The starting design was a helical minibinder of 93 residues, modelled against a PAS domain-containing protein from Nitrospirales.

Target: MSSERWSKAMWEEFLSRIFSGDHVSFVPHKIFRWDENGIYLDCFFPVPCRHLLGGEHLLGRTINEVLPKDSARSLKKALTNTLKTQRPQDVQLVFPTLGKKVVAVVRVFPYESDVLGFITDHYLDGCPVISVSPQDPSLAFLKGSSTYTK

Starting binder: SPRENRLRRYQYAPILYGIPPSELRKKVLSVTTEFIGMIRREMRKEGETENSREFLRRFEDFRDKLRRVPDEGVRKAILDFVKDMNDFLDRIN

This is the structural model for those sequences.
């Protein structure tokens, strides 16, 4: 009885020790999972009230249906490459809006037979997003990223 | 919660795929060796059971396997150990 409790606690500490650490080199703002064909399977926004894009409406759709054509092409290539090489791939996705350029940096990883994507950075016209005016609704989907540090 | 467990699992990928296999092996071997010592100490203090002996054996087998696998096998060895140990602990708890 006590051996089962201390072994479970020790196991959780072990997992913490081996999987903690240097992913601190980026702070994920959004997490996505796609199958090998680019269909959205899961999405995770650690602060749900700040992510107006809402993850559930994406599930079952393809990246071609969700993203601009050039960004979808780049992301699909990264999905294929990370699965083929079994190494992380970095991709920049570009969203032109109201004469401005929003860039999201995505790092993708194999996960089972699927792909995980972590959105790590956002830029508006080449500058990191530090604040976005509340009066610019086209940028509302970025607000959560500027307040998410872990 | 199921959602928090999914997030925790998703966060393994940057470590597993963001660190070269040789560095990952070194890190995981060091931690595994430390925990074998801690497990043996706890078993001496609390008494051995069939379950605690199996818990220790699984760590020792994993350490030995991780020393031997080629670099391309390191990630799989770690993932297999995590899955198998989770299944074991679920069965006895």
């Amino acid at each position: 009885m006590s051996s089962e409790r201390w072994s479970k606690a020790m196991w959780e500490e072990f997992l913490s020790r081996i999987f903690s650490g240097d992913h601190v080199s980026f702070v994920p703002h959004k997490i996505f999972r796609w199958d090998e064909n680019g269909i959205y399977l899961d999405c995770f926004f650690p602060v749900p009230c700040r992510h107006l894009l809402g993850g559930e409406h994406l599930l079952g759709r393809t990246i071609n249906e969700v993203l601009p054509k050039d960004s979808a092409r780049s992301l699909k290539k990264a999905l294929t490459n990370t699965l083929k090489t079994q190494r992380p791939q970095d991709v920049q996705l570009v969203f032109p809006t109201l004469g401005k350029k929003v860039v999201a940096v995505v790092r993708v990883f194999p996960y089972e037979s699927d792909v995980l994507g972590f959105i790590t950075d956002h830029y508006l016209d080449g500058c990191p997003v530090i604040s976005v005016s509340p009066q610019d609704p086209s940028l509302a989907f970025l607000k959560g990223s500027s307040t998410y540090t872990k | 919660s199921p959602r928090e467990n999914r997030l925790r699992r998703y966060q393994y990928a940057p470590i597993l795929y963001g660190i070269p296999p040789s560095e990952l092996r070194k890190k995981v071997l060091s931690v595994t060796t430390e925990f074998i010592g801690m497990i043996r100490r706890e078993m001496r203090k609390e008494g051995e059971t069939e379950n605690s002996r199996e818990f220790l054996r699984r760590f020792e087998d994993f350490r030995d396997k991780l020393r031997r696998v080629p670099d391309e096998g390191v990630r799989k060895a770690i993932l297999d150990f995590v899955k198998d140990m989770n299944d074991f602990l679920d069965r006895i708890n």

The binder's first helix lay against the target's strands around Phe44 and Phe109 and reached target Phe19. Its other three helices cradled the target's N-terminal helix, covering Trp6, Met10, Trp11, Phe14 and Ile18. Every structure and binding effect described here was computed, not measured.

## Lys27Glu

Binder Lys27, in helix 2, rested against target Ile18 and hydrogen-bonded to the backbone of Ile18 and Ser20. The predicted affinity with Lys27Glu trailed that of the running best. Glutamate made no lasting contact, probably because it cannot donate hydrogen bonds to backbone carbonyls as lysine can.

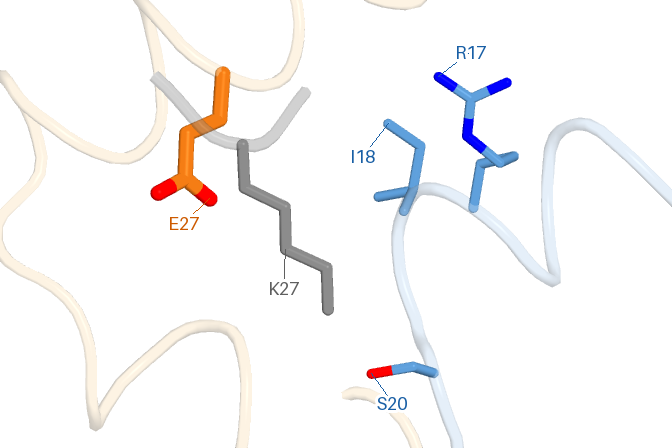
Lys27Glu near target Arg17, Ile18 and Ser20, with the old side chain gray, the new one orange and target residues blue. Dashes in these pictures mark polar contacts in a single prediction; the description keeps to bonds found in a majority of the models.

## Glu46Gln

Binder Glu46, also in helix 2, only grazed target Trp6. The computed effect of Glu46Gln on binding was neutral. Glutamine brushed target Met1 and Trp6, suggesting that charge mattered little at this fringe.

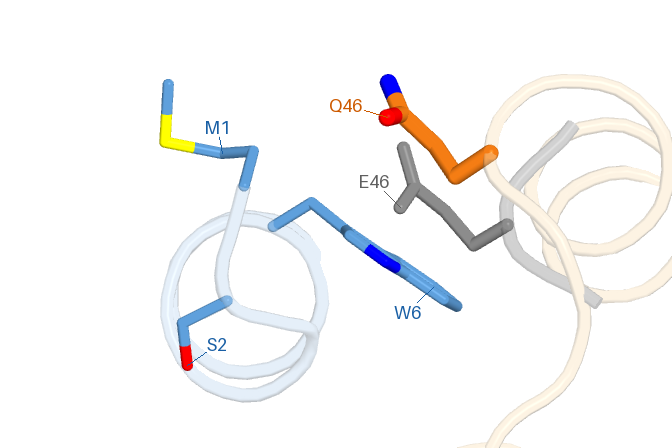
Glu46Gln beside target Met1, Ser2 and Trp6.

## Glu42Gln

One turn earlier, binder Glu42 leaned on target Trp6. Carrying Glu42Gln, the binder was expected to attach about as firmly as the running best. The similarly shaped glutamine kept that contact, which apparently needed no negative charge.

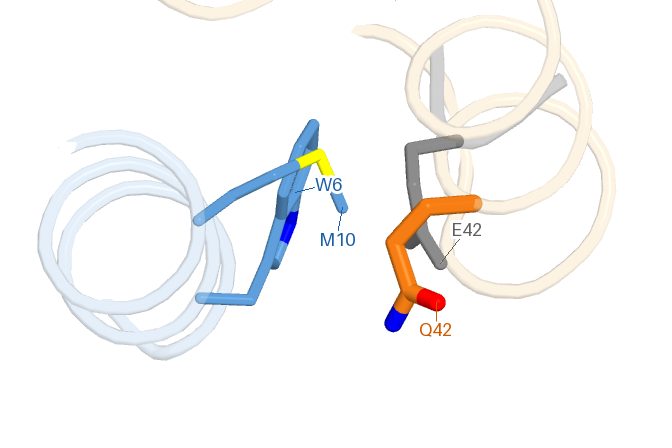
Glu42Gln with target Trp6 and Met10.

## Arg75Tyr

Binder Arg75, in helix 4, made only glancing contact with target Gln86. Swapped into the running best, Arg75Tyr impaired predicted binding. Tyrosine found no stable partner, and binder Lys27 lost its hold on target Ile18. That indirect loss may have contributed, though the contacts do not show how it arose.

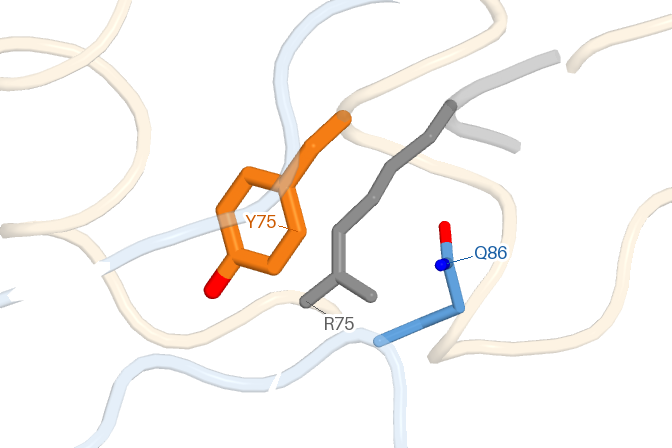
Arg75Tyr near target Gln86.

## Tyr12Trp

In helix 1, binder Tyr12 sat against target Phe19. The modelled affinity conferred by Tyr12Trp exceeded that of the running best, and the substitution was carried forward. Tryptophan met the same phenylalanine. Its larger ring may have suited this version of the interface, but no new contact explained the gain.

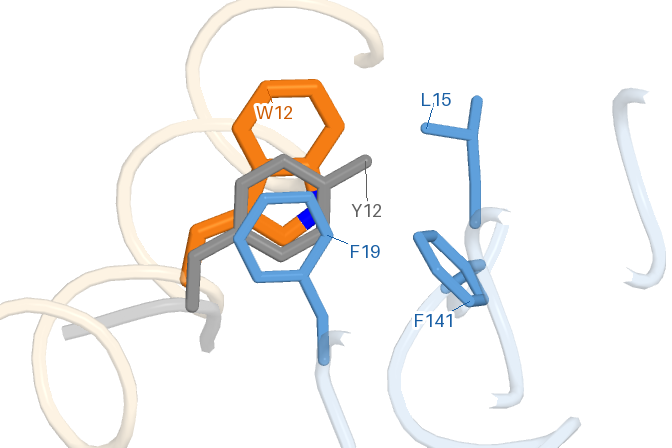
Tyr12Trp among target Leu15, Phe19 and Phe141.

## Glu42Ala

This variant shortened binder Glu42, the neighbor of target Trp6, to alanine. The predicted effect on binding was neutral. Even alanine reached Trp6, so the outer part of the glutamate seemed dispensable.

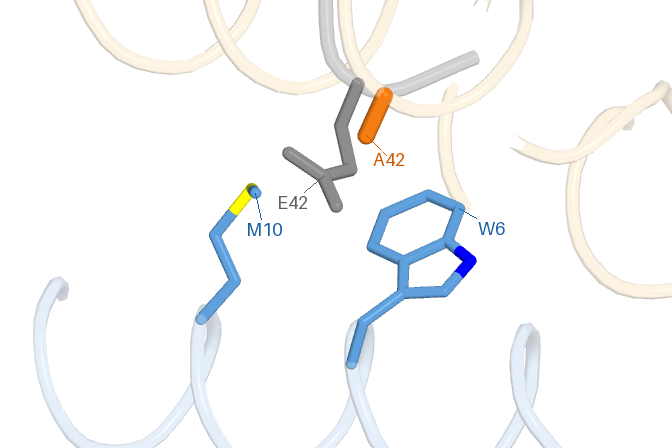
Glu42Ala with target Trp6 and Met10.

## Arg8Glu

Binder Arg8, in helix 1, lay just within reach of target Glu12. With Arg8Glu, the binder was predicted to attach far less firmly. The new glutamate had no consistent contact, and binder Tyr10 came away from target Phe44. Placing a negative charge near Glu12 probably turned attraction into repulsion.

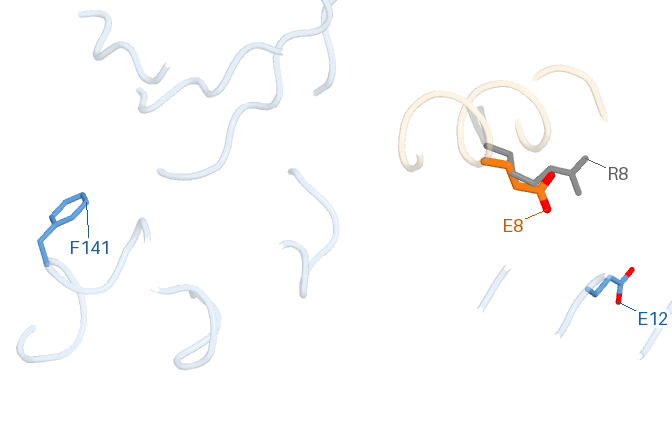
Arg8Glu near target Glu12 and Phe141.

## Glu42Phe

Here an aromatic ring replaced binder Glu42 beside target Trp6. Glu42Phe left computed binding essentially unaltered. Phenylalanine touched target Met10 as well as Trp6, but as with glutamine and alanine, the position appeared indifferent to side-chain size and polarity.

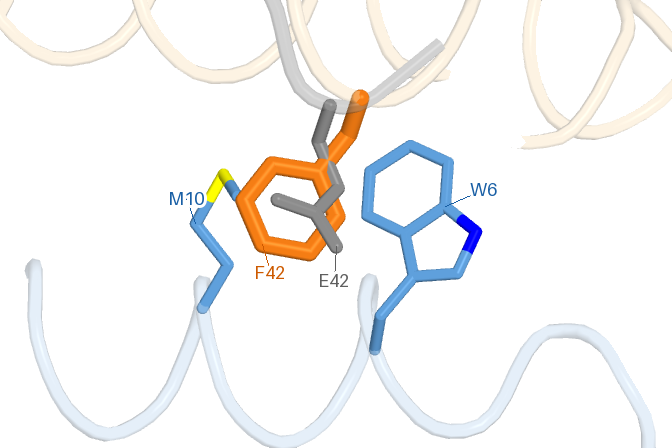
Glu42Phe with target Trp6 and Met10.

## Met38Ile

Binder Met38, in helix 2, nestled against target Met10. The predicted affinity with Met38Ile roughly equaled that of the running best. Isoleucine preserved the contact, suggesting that either hydrophobic shape would serve.

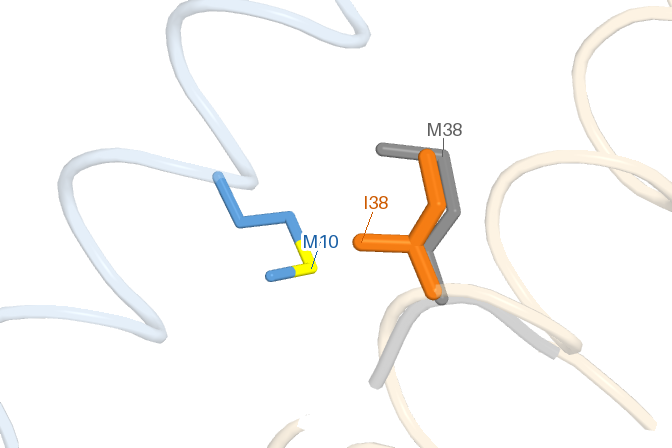
Met38Ile next to target Met10.

## Ile15Ser

Binder Ile15, in helix 1, pressed against target Phe19. The modelled effect of Ile15Ser was strongly detrimental. Serine still touched Phe19 and hydrogen-bonded to its backbone and to target His23. Binder Arg3 and Leu7 also gained contacts, but binder Tyr10 and Lys27 lost hydrogen bonds to target Arg33 and the Ser20 backbone, respectively. The new interactions probably could not replace isoleucine's hydrophobic cover over the ring.

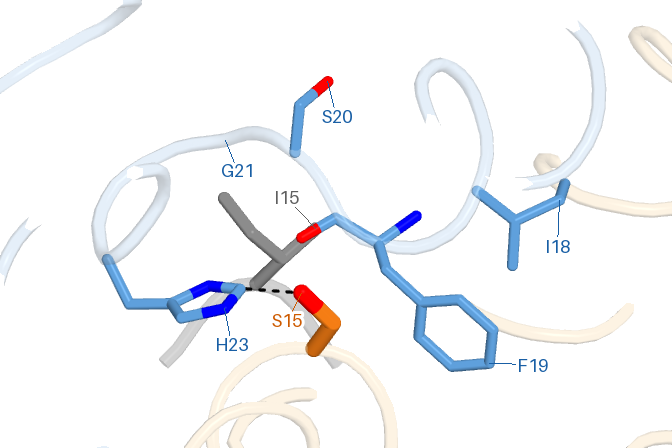
Ile15Ser beside target Ile18, Phe19, Ser20, Gly21 and His23.

## Ala13Val

Binder Ala13, in helix 1, touched target Phe109 on the strands. Carrying Ala13Val, the binder was expected to attach more firmly, and this variant became the running best, with Trp12 still in place.

Valine reached target Tyr111 and Leu116 as well as Phe109, likely filling hydrophobic space that alanine had left open. Binder Trp12 and Tyr17 gained contact with target Leu15 and Pro88, respectively, while binder Lys27 lost its bond to the target's Ser20 backbone.

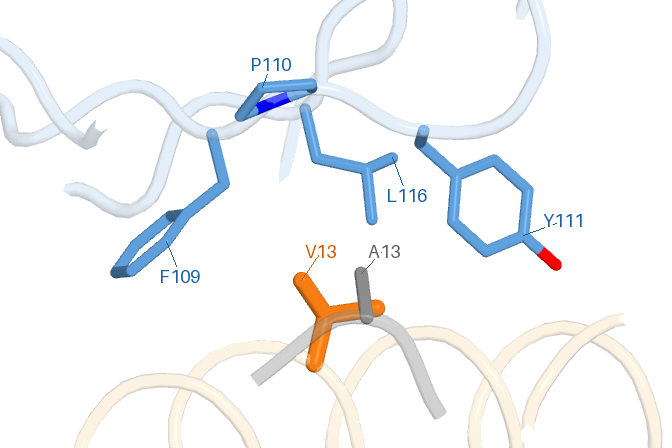
Ala13Val among target Phe109, Pro110, Tyr111 and Leu116.

## Asn51His

Binder Asn51, in helix 3, had no persistent target contact in the running best. Swapping in Asn51His did not appreciably alter predicted binding. Histidine lay against target Ser3 and Glu4 and hydrogen-bonded to Ser7. Elsewhere, contacts with target Met10 were reshuffled and binder Pro14 left target Phe26, so gains and losses may have canceled.

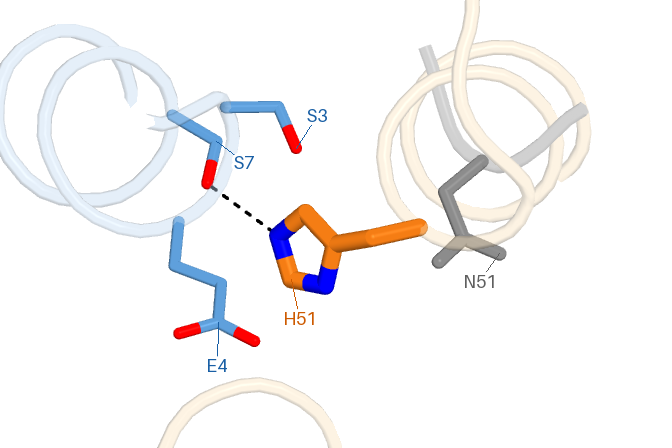
Asn51His near target Ser3, Glu4 and Ser7.

## Trp12Tyr

Binder Trp12 now touched target Leu15 and Phe19, and this substitution restored the original tyrosine. The computed affinity conferred by Trp12Tyr exceeded that of the running best, so it was carried forward alongside Val13.

Tyrosine kept only the Phe19 contact, and binder Pro14 lost target Phe26, so the contacts do not account for the improvement. Tryptophan had been favored next to binder Ala13 and tyrosine next to Val13, which suggests that the preferred ring depended on its neighbor.

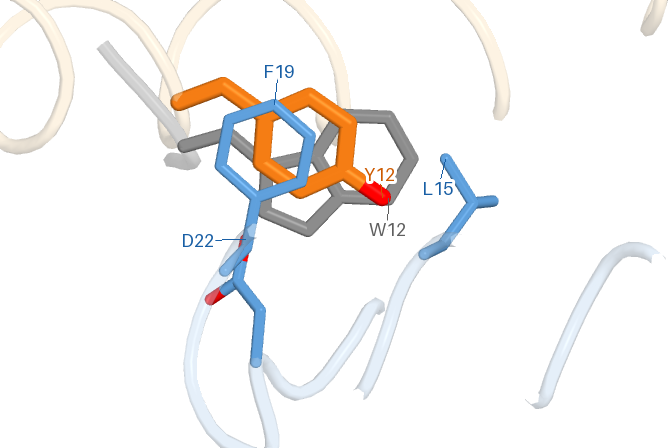
Trp12Tyr with target Leu15, Phe19 and Asp22.

## Val13Glu

Binder Val13 sat among target Phe109, Tyr111 and Leu116. The predicted effect of Val13Glu was severely detrimental. Glutamate traded that packing for a hydrogen bond to Tyr111. Binder Arg3 and Arg6 rearranged their bonding to the target backbone, binder Arg8 lost its salt bridge to target Glu12, and binder Tyr10 lost its bond to target Arg33. A charge was probably costly in a hydrophobic patch that accepted alanine and preferred valine.

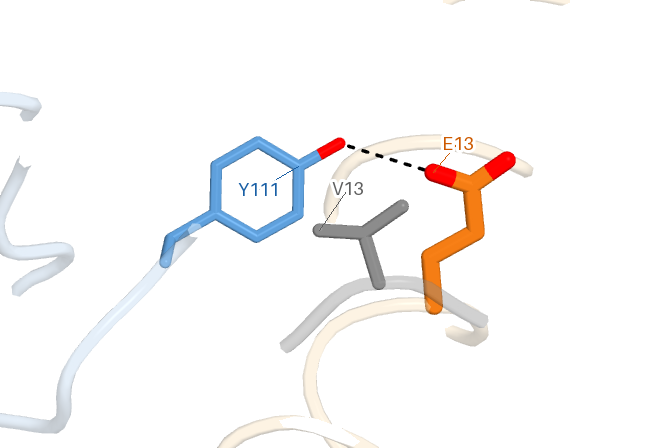
Val13Glu near target Tyr111, with the old binder laid onto the new pose.

## Asn93Gln

The binder's last residue, Asn93, skimmed target Glu4 and Lys8. With Asn93Gln, the binder was expected to attach with about equal firmness. Glutamine held no steady contact, while binder Phe55 picked up target Met10. The chain end seemed to contribute little.

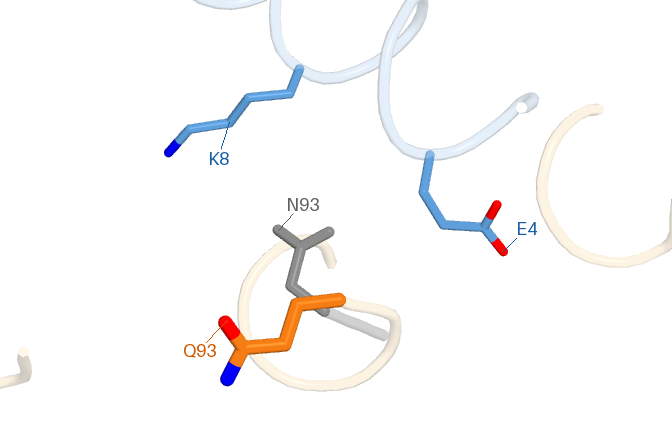
Asn93Gln near target Glu4 and Lys8.

## Phe55Leu

Binder Phe55, in helix 3, lay against target Trp6, Ser7 and Trp11. Swapped into the running best, Phe55Leu left modelled binding much the same. Leucine contacted target Trp6 and Met10 instead. Binder Val31 and Phe59 gained contacts while Met38, Met43 and Thr49 lost some, suggesting that the interface repacked around the smaller hydrophobe.

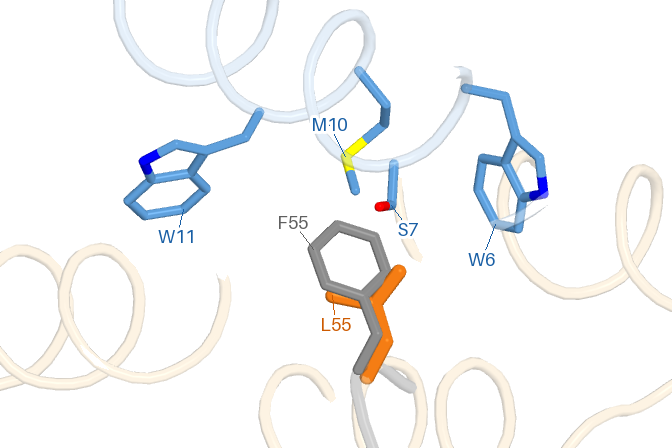
Phe55Leu among target Trp6, Ser7, Met10 and Trp11.

## The best design and what the target wants

The best design came from the Trp12Tyr variant and differed from the start only by Ala13Val. It was predicted to bind far better than the starting design, with a confidently modelled interface.

Final binder: SPRENRLRRYQYVPILYGIPPSELRKKVLSVTTEFIGMIRREMRKEGETENSREFLRRFEDFRDKLRRVPDEGVRKAILDFVKDMNDFLDRIN

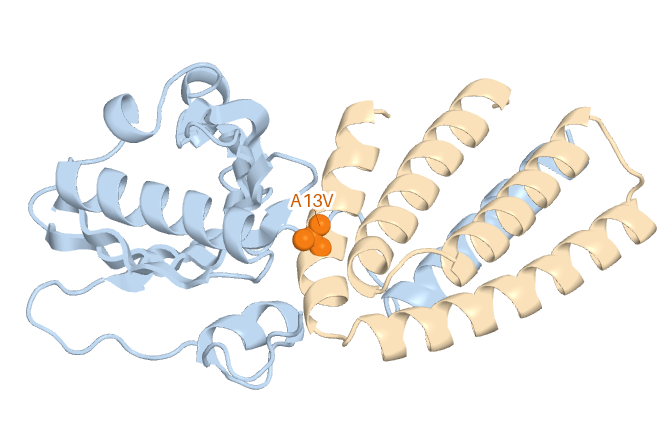
The final complex, with the target pale blue, the binder pale orange and the side chain that differs from the start as orange spheres.

The predictions favor a binder whose first helix presents well-fitted hydrophobic side chains: valine at 13 against target Phe109, Tyr111 and Leu116, and isoleucine at 15 and an aromatic ring at 12 against target Phe19. Beside Val13, that ring is preferably tyrosine. They also favor keeping binder Arg8 opposite target Glu12, binder Lys27 at the target's Ile18 backbone, and binder Arg75 despite its sparse contact.

Other modelled contacts went untested. Binder Tyr10 spans the strands and bonds to target Arg33 and Asp42, while binder Phe35, Phe59 and Phe81 enclose the target's N-terminal helix. Binder positions 42, 46, 51 and 93 appear permissive, and 38 and 55 each accept an alternative hydrophobe.

The substitutions to avoid, by these predictions, are glutamate at binder positions 8, 13 or 27, serine at 15 and tyrosine at 75. At 13 and 15 especially, new hydrogen bonds look like a poor trade for hydrophobic packing.